A lysine on one of the target's strands stands out at this site, offering a binder a positive charge, a long hydrocarbon stem and an accessible backbone. The target was a DUF4365 domain-containing protein from Pseudomonadota, and the binder was a 63-residue miniprotein. None of these designs was made or assayed, so all structures and binding outcomes are computed predictions.

Target: MDPQKQKEQFQYAYVCALAAHAGLNRGSFDVDDDSIDITFQAKGNFGSGRLRSPMIQVQLKCSSQQMIADDVIKFPLKIKNYNDLRGDDVVVPRYLAVLLVPDDLEEWIAHNEDHIALFKSCHWLSLRDYGPTDNQTTVTVDVPLSQRLTSKTLWQMMDRASAGESL

Starting binder: GKKIKVELVKKIGGNEVLVSYEIDEETESMEFKQENPDVELTDEDFYELVDELADKLKEKRNQ

Backbone model:
Amino acid sequence: MDPQKQKEQFQYAYVCALAAHAGLNRGSFDVDDDSIDITFQAKGNFGSGRLRSPMIQVQLKCSSQQMIADDVIKFPLKIKNYNDLRGDDVVVPRYLAVLLVPDDLEEWIAHNEDHIALFKSCHWLSLRDYGPTDNQTTVTVDVPLSQRLTSKTLWQMMDRASAGESL
Amino acid sequence: GKKIKVELVKKIGGNEVLVSYEIDEETESMEFKQENPDVELTDEDFYELVDELADKLKEKRNQ
Repeated sequence: MDPQKQKEQFQYAYVCALAAHAGLNRGSFDVDDDSIDITFQAKGNFGSGRLRSPMIQVQLKCSSQQMIADDVIKFPLKIKNYNDLRGDDVVVPRYLAVLLVPDDLEEWIAHNEDHIALFKSCHWLSLRDYGPTDNQTTVTVDVPLSQRLTSKTLWQMMDRASAGESL
Repeated sequence: GKKIKVELVKKIGGNEVLVSYEIDEETESMEFKQENPDVELTDEDFYELVDELADKLKEKRNQ
């Protein structure tokens, strides 16, 4: 498995563990032209909103090259991914999730007798309020370190989706 | 402000791909750019180039 594919698989597992803990179902699509790597869904009545069976969509990125300044990850998105994630004109709320991993593969997981730790942290961004760009290839977005993706955050995203909103 | 820039030319799928990564240490702006946008990249190829140039950028900053 090549290194980029390994990062993708690790990130997928990481976020799926969070979603399982939040009690969310997951899905994937055979073809994804909307830059969506994973869809989470709740069945029936969920959260405080009026909409049943809410869903959220997430693009997953894993980075070992932590380009961080002023408490944000400076993350480059391809124009296609930026345009597919931005805007408030989609039915299902969309998020970017960036998992930060150590450079050394051996440090991605710590194994202990009664638990494992997955390193380092995952951070989310909604581009709902982002506009079009004149950029040709890449848009750098600021992903706040304070926006930590956890099972509680995923639950809250789904709760907001039950009201037709983003977090 | 001091700017640090790295560039790379890499052959992918029979096409030369030119990429650059620039950091402005004063404003803390960080811009990755594909200089020849007509060559379409998969996400895997794109982020491999991002990682490679980020490594080069870090090495240059440490000099």

That lysine was Lys78. The binder's helix lay against it and extended toward the target's Gln65, while the binder's third strand ran beside the target's Thr137 to Thr140. Each step was made on the incumbent, the best design so far, and compared with it.

## Step 1: Positions 34 and 51

Gln34Ile/Asp51Ser was predicted to diminish binding sharply. The binder's Gln34 had rested on the target's Thr137 and hydrogen-bonded to it through the backbone, while Asp51, on the helix, had formed a salt bridge with Lys7 and a hydrogen bond with Gln4. Serine cannot supply that charge, but the variant had no reliable placement and the two effects could not be separated.

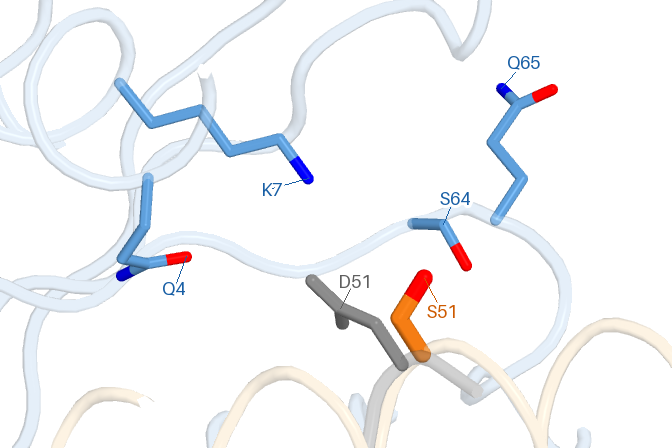
Asp51Ser near Gln4, Lys7 and Gln65, with the old side chain in gray, the new one in orange and target residues in blue. In every panel, a dashed line is a polar contact in that particular model; the text goes by what most predictions agree on, which may be fewer bonds.

## Step 2: Positions 54 and 57

With Ala54Val/Leu57Asp, binding was predicted to be severely impaired. On the binder's helix, Ala54 had sat against the target's Gln65 and Leu57 had grazed Met67. Crowding by valine or a charge beside methionine might be responsible, though no dependable complex emerged to check either idea.

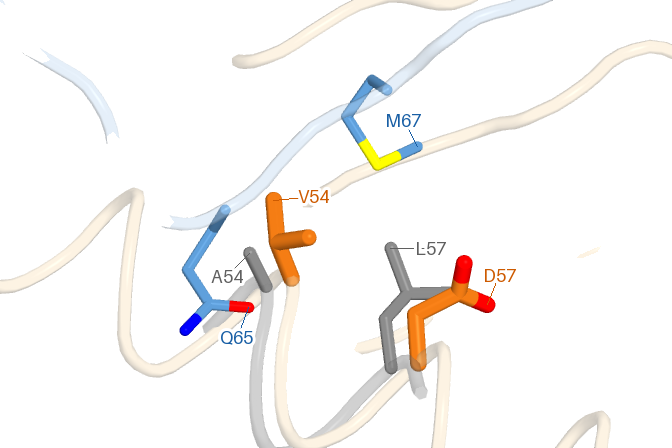
Ala54Val/Leu57Asp with the target's Gln65 and Met67.

## Step 3: Position 46

Phe46His was predicted to impair binding greatly. The phenylalanine, on the binder's helix, had leaned on the target's Lys78 and Thr138. The variant's position was uncertain, but a smaller, more polar ring probably made a poor cover for the lysine's stem.

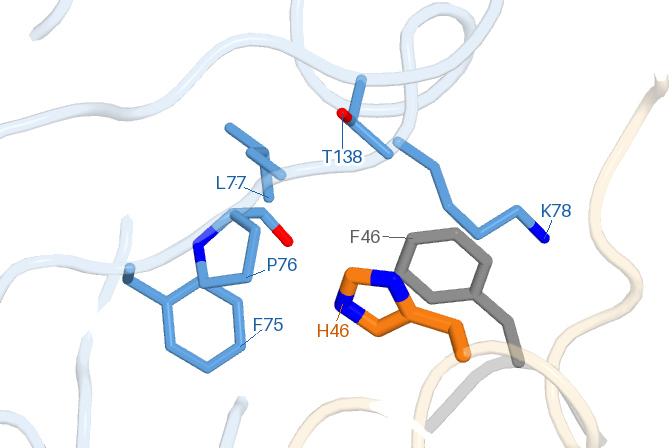
Phe46His beside the target's Pro76, Lys78 and Thr138.

## Step 4: Positions 33 and 43

A large predicted loss of binding followed Lys33Glu/Asp43Leu, which could not be docked with confidence. The binder's Lys33 had only brushed the target's Thr137 and Thr138, whereas Asp43, early in the helix, had formed salt bridges with Lys61 and Lys78 and a hydrogen bond with Asn81. Losing that carboxylate was the likelier cause, though this pair could not prove it.

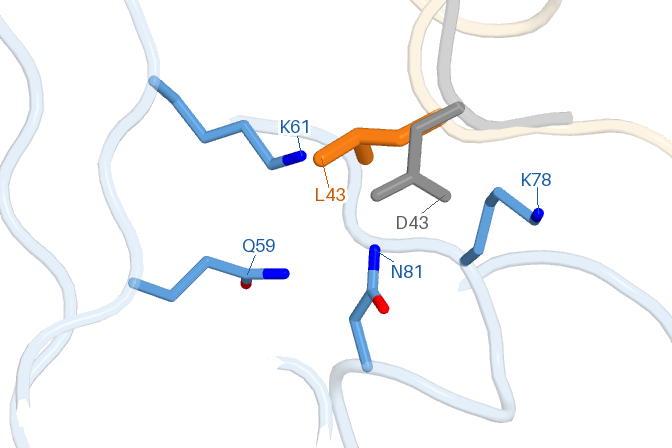
Asp43Leu, overlaid on the earlier design's pose, near the target's Lys61, Lys78 and Asn81.

## Step 5: Positions 30 and 46

Met30Ile/Phe46His was predicted to diminish binding heavily, and gave no trustworthy structure. Met30, on the binder's third strand, had lain against the target's Met67 and Lys74. Since Phe46His had been so damaging alone, little could be learned about isoleucine.

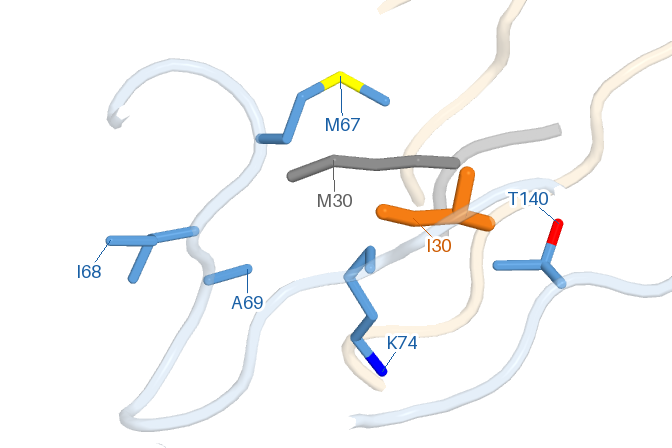
Met30Ile with the target's Met67, Ala69 and Lys74.

## Step 6: Position 30

Met30Tyr was predicted to boost binding and became the incumbent. Tyrosine kept the contacts with the target's Met67 and Lys74 and the backbone hydrogen bond to Thr140, and it reached Ala69, which the binder's Glu28 no longer touched. The binder's Phe32 also gained a backbone hydrogen bond to Thr138, and Tyr47 engaged Lys78. The broad ring seemed to fill this largely nonpolar patch better, perhaps seating the whole strand more snugly.

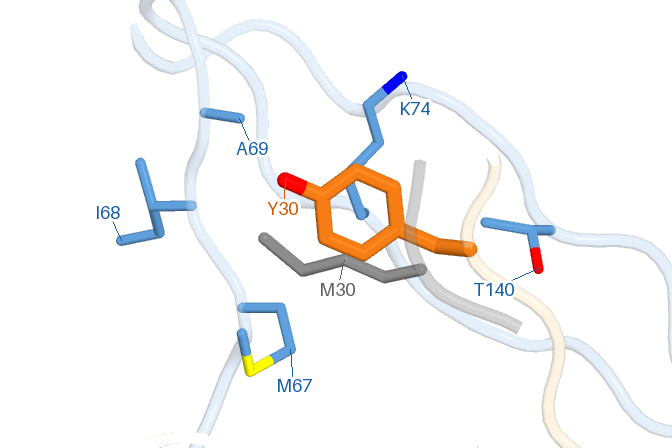
Met30Tyr beside the target's Met67, Ala69, Lys74 and Thr140.

## Step 7: Position 47

Tyr47Asp left predicted binding about the same and was not kept. This helix tyrosine had pressed against the target's Lys61, Phe75 and Lys78, hydrogen-bonding to Asn81 and the Lys78 backbone. Aspartate retained only Lys61, now with a salt bridge, which may have offset the lost contacts.

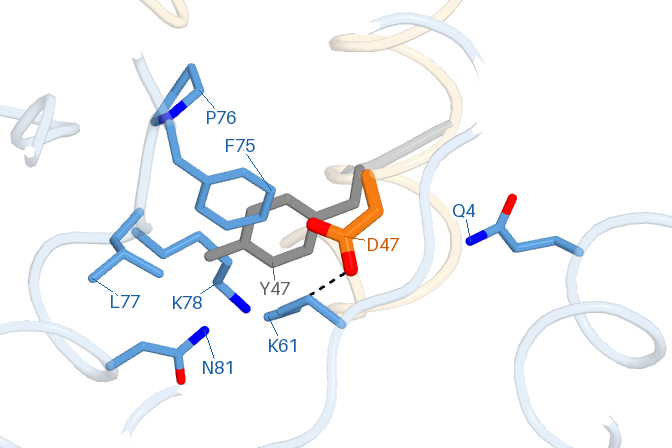
Tyr47Asp among the target's Lys61, Phe75, Lys78 and Asn81.

## Step 8: Position 43

Asp43Met was predicted to impair binding severely, leaving no credible arrangement of the chains. Methionine cannot reproduce the aspartate's salt bridges to the target's Lys61 and Lys78, suggesting that this positive pocket needed an opposing charge.

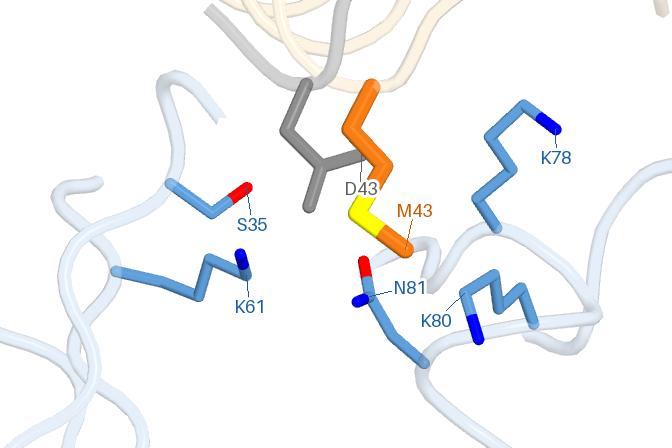
Asp43Met near the target's Lys61, Lys78 and Asn81.

## Step 9: Position 30

Binding was predicted to diminish with Tyr30Ala. Alanine still touched the target's Lys74 and kept the backbone bond to Thr140, but fell short of Met67 and Ala69. The binder's helix also lost contacts from Gln65 to Met67, so the ring may have helped support that end of the interface.

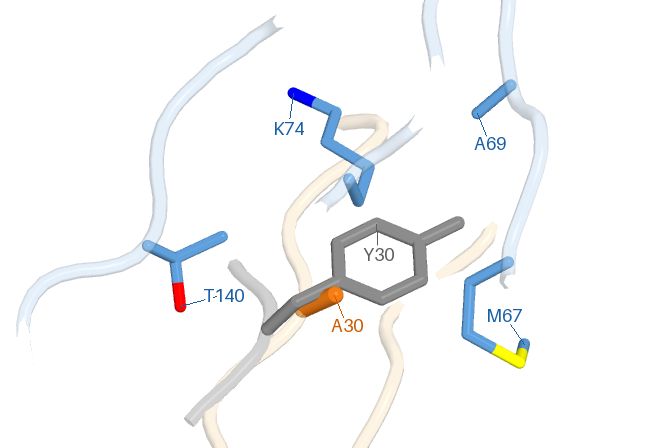
Tyr30Ala with the target's Met67, Ala69, Lys74 and Thr140.

## Step 10: Position 31

Glu31Leu brought a steep predicted drop in binding, with no convincing binding mode. The glutamate, on the binder's third strand, had made only glancing contact with the target's Thr140, so the contacts did not explain the result.

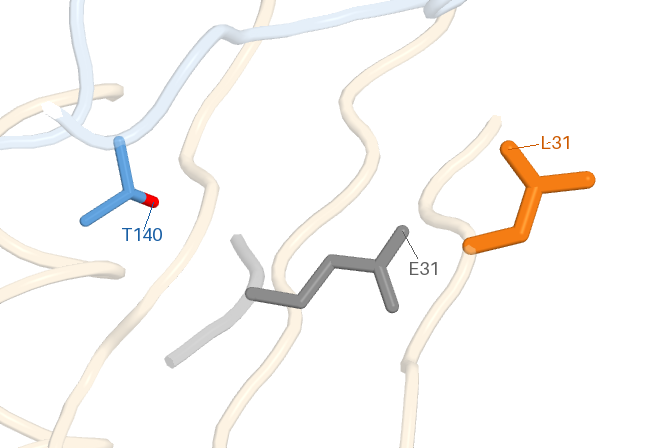
Glu31Leu, overlaid on the earlier design's pose, beside the target's Thr140.

## Step 11: Positions 46 and 61

Phe46Tyr/Arg61Gln was predicted to improve binding, and both substitutions were carried forward. The binder's Tyr46 stayed against the target's Lys78 and traded packing on Thr137 and Thr138 for a hydrogen bond to Thr138. Farther along the helix, Arg61 had skimmed Met67, while glutamine made no lasting contact, and the binder's Leu57 replaced Ala54 against that methionine. Unlike histidine, tyrosine adds polarity while keeping the full benzene ring. That may have helped, but neither substitution was tried alone.

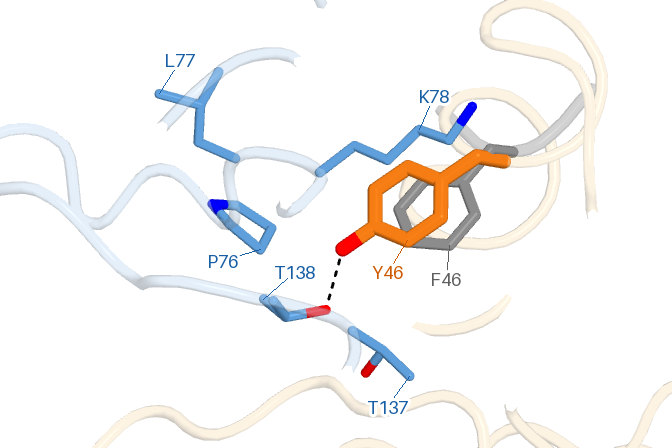
Phe46Tyr beside the target's Lys78, Thr137 and Thr138.

## Step 12: Position 43

On its own, Asp43Leu was predicted to diminish binding greatly. Leucine lay against the target's Lys78 and Asn81, but the salt bridges and the hydrogen bond to Asn81 were gone. The binder's strand also lost its backbone bonds to Thr138 and Thr140. As with methionine, nonpolar bulk apparently could not stand in for charge.

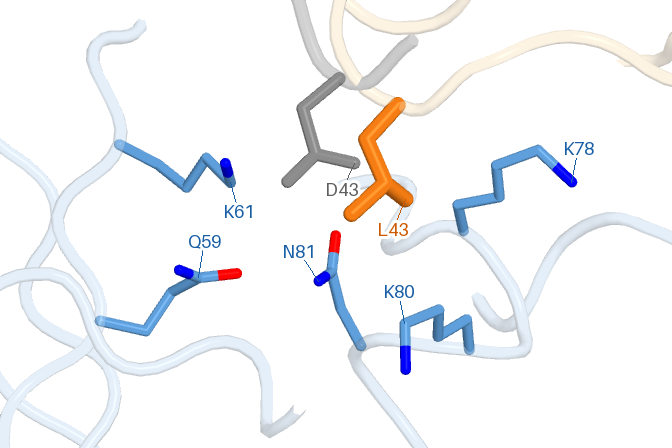
Asp43Leu among the target's Lys61, Lys78 and Asn81.

## Step 13: Position 30

Tyr30Glu was predicted to impair binding markedly. Glutamate touched the target's Lys74 without forming a salt bridge, and lost Met67, Ala69 and the backbone bond to Thr140. Together with the alanine result, this suggested that the patch favored a large, uncharged side chain.

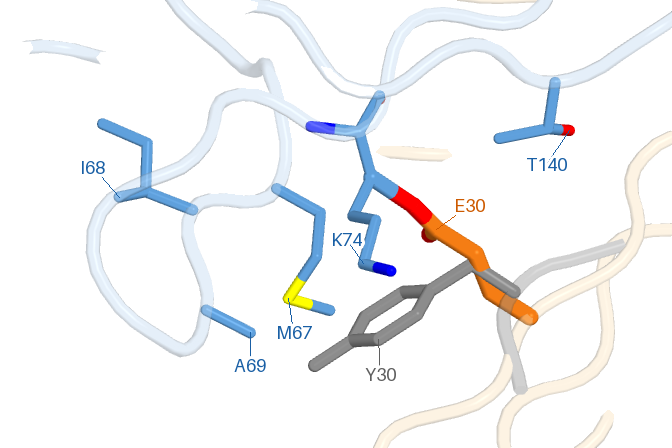
Tyr30Glu near the target's Met67, Ala69, Lys74 and Thr140.

## Step 14: Positions 28 and 51

For Glu28Asn/Asp51Asn, the prediction was greatly diminished binding, without a reliable complex. The binder's Glu28 had sat near the target's like-charged Asp70, so neutralizing it could have eased repulsion. Asp51, however, had paired with Lys7, hydrogen-bonded to Ser63 and rested on Gln65, and any relief may have been outweighed there.

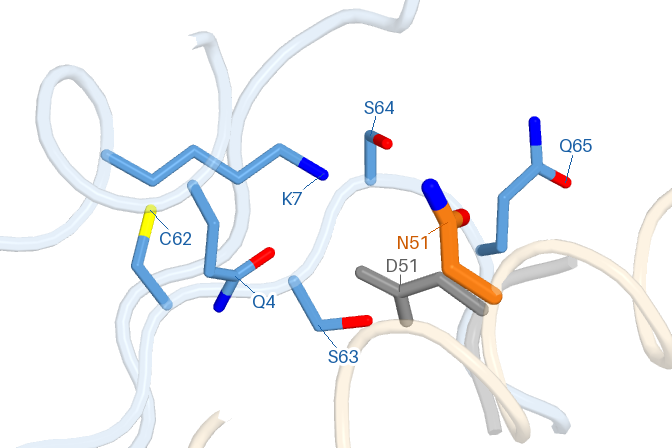
Asp51Asn, overlaid on the earlier design's pose, with the target's Lys7, Ser63 and Gln65.

## Step 15: Position 51

Asp51Asn alone was predicted to impair binding drastically, and its placement was again uncertain. Asparagine nearly matches aspartate in shape and can still form hydrogen bonds, which pointed to the salt bridge with the target's Lys7 as the important loss. The serine variant in step 1 fitted that reading.

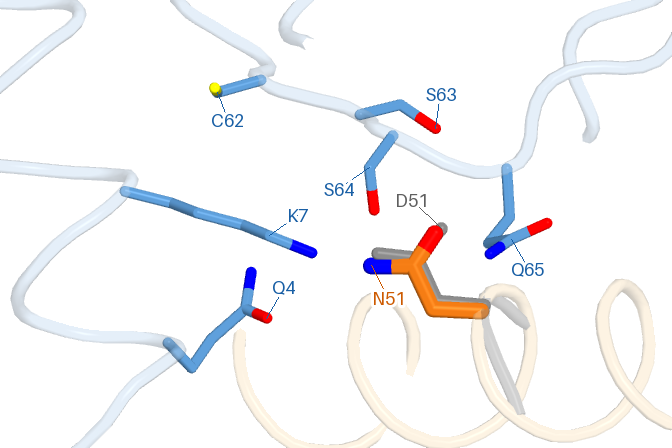
Asp51Asn near the target's Lys7 and Ser63, laid onto the earlier design's pose.

## Step 16: Position 55

Asp55Asn was predicted to leave binding essentially unchanged, and the incumbent stayed. One helical turn beyond Asp51, this residue lost its hydrogen bond to the target's Gln65 but remained against it. With a neutral partner, the charge seemed to matter little.

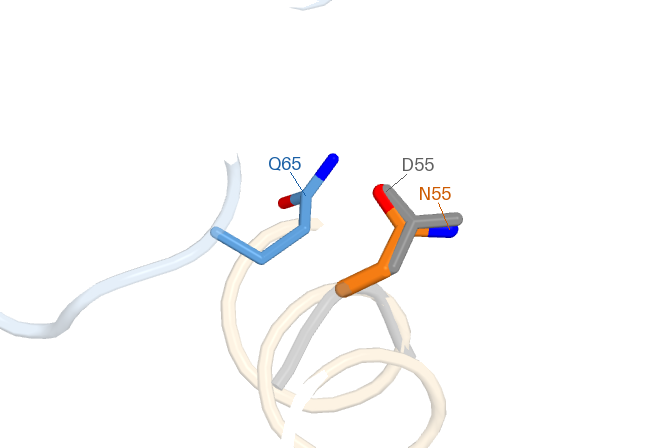
Asp55Asn beside the target's Gln65.

## What this target wants

The best design came from step 11 and carried Met30Tyr/Phe46Tyr/Arg61Gln. It had a confidently modelled interface and was predicted to bind better than the starting binder.

Final binder: GKKIKVELVKKIGGNEVLVSYEIDEETESYEFKQENPDVELTDEDYYELVDELADKLKEKQNQ

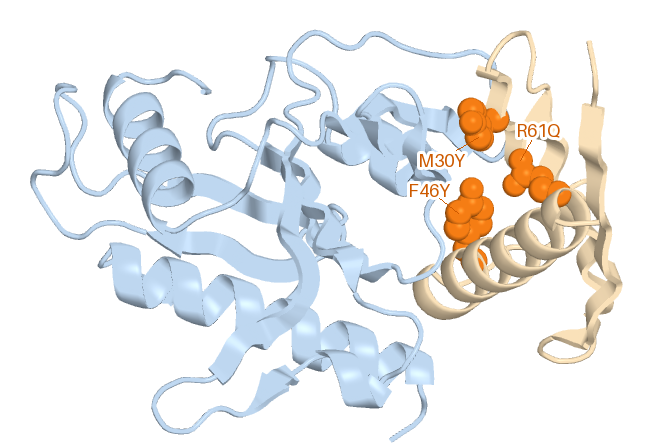
The final complex, with the target in pale blue, the binder in pale orange and side chains that differ from the start as orange spheres.

The predictions favored two acidic anchors on the binder's helix: Asp43 facing the target's Lys61 and Lys78, and Asp51 facing Lys7. They also favored tyrosine at binder position 30, across Met67, Ala69 and Lys74, and phenylalanine or tyrosine at position 46, against Lys78. Backbone hydrogen bonds from the binder's third strand to Thr137, Thr138 and Thr140 completed this framework. There was more freedom at binder position 47, which accepted tyrosine or aspartate, and at 55, which accepted aspartate or asparagine.

The predictions argued against neutralizing either anchor, placing a small or acidic residue at 30, or using histidine at 46. Leucine at 31 was also strongly disfavored, a reminder that a residue with little target contact is not necessarily free to change.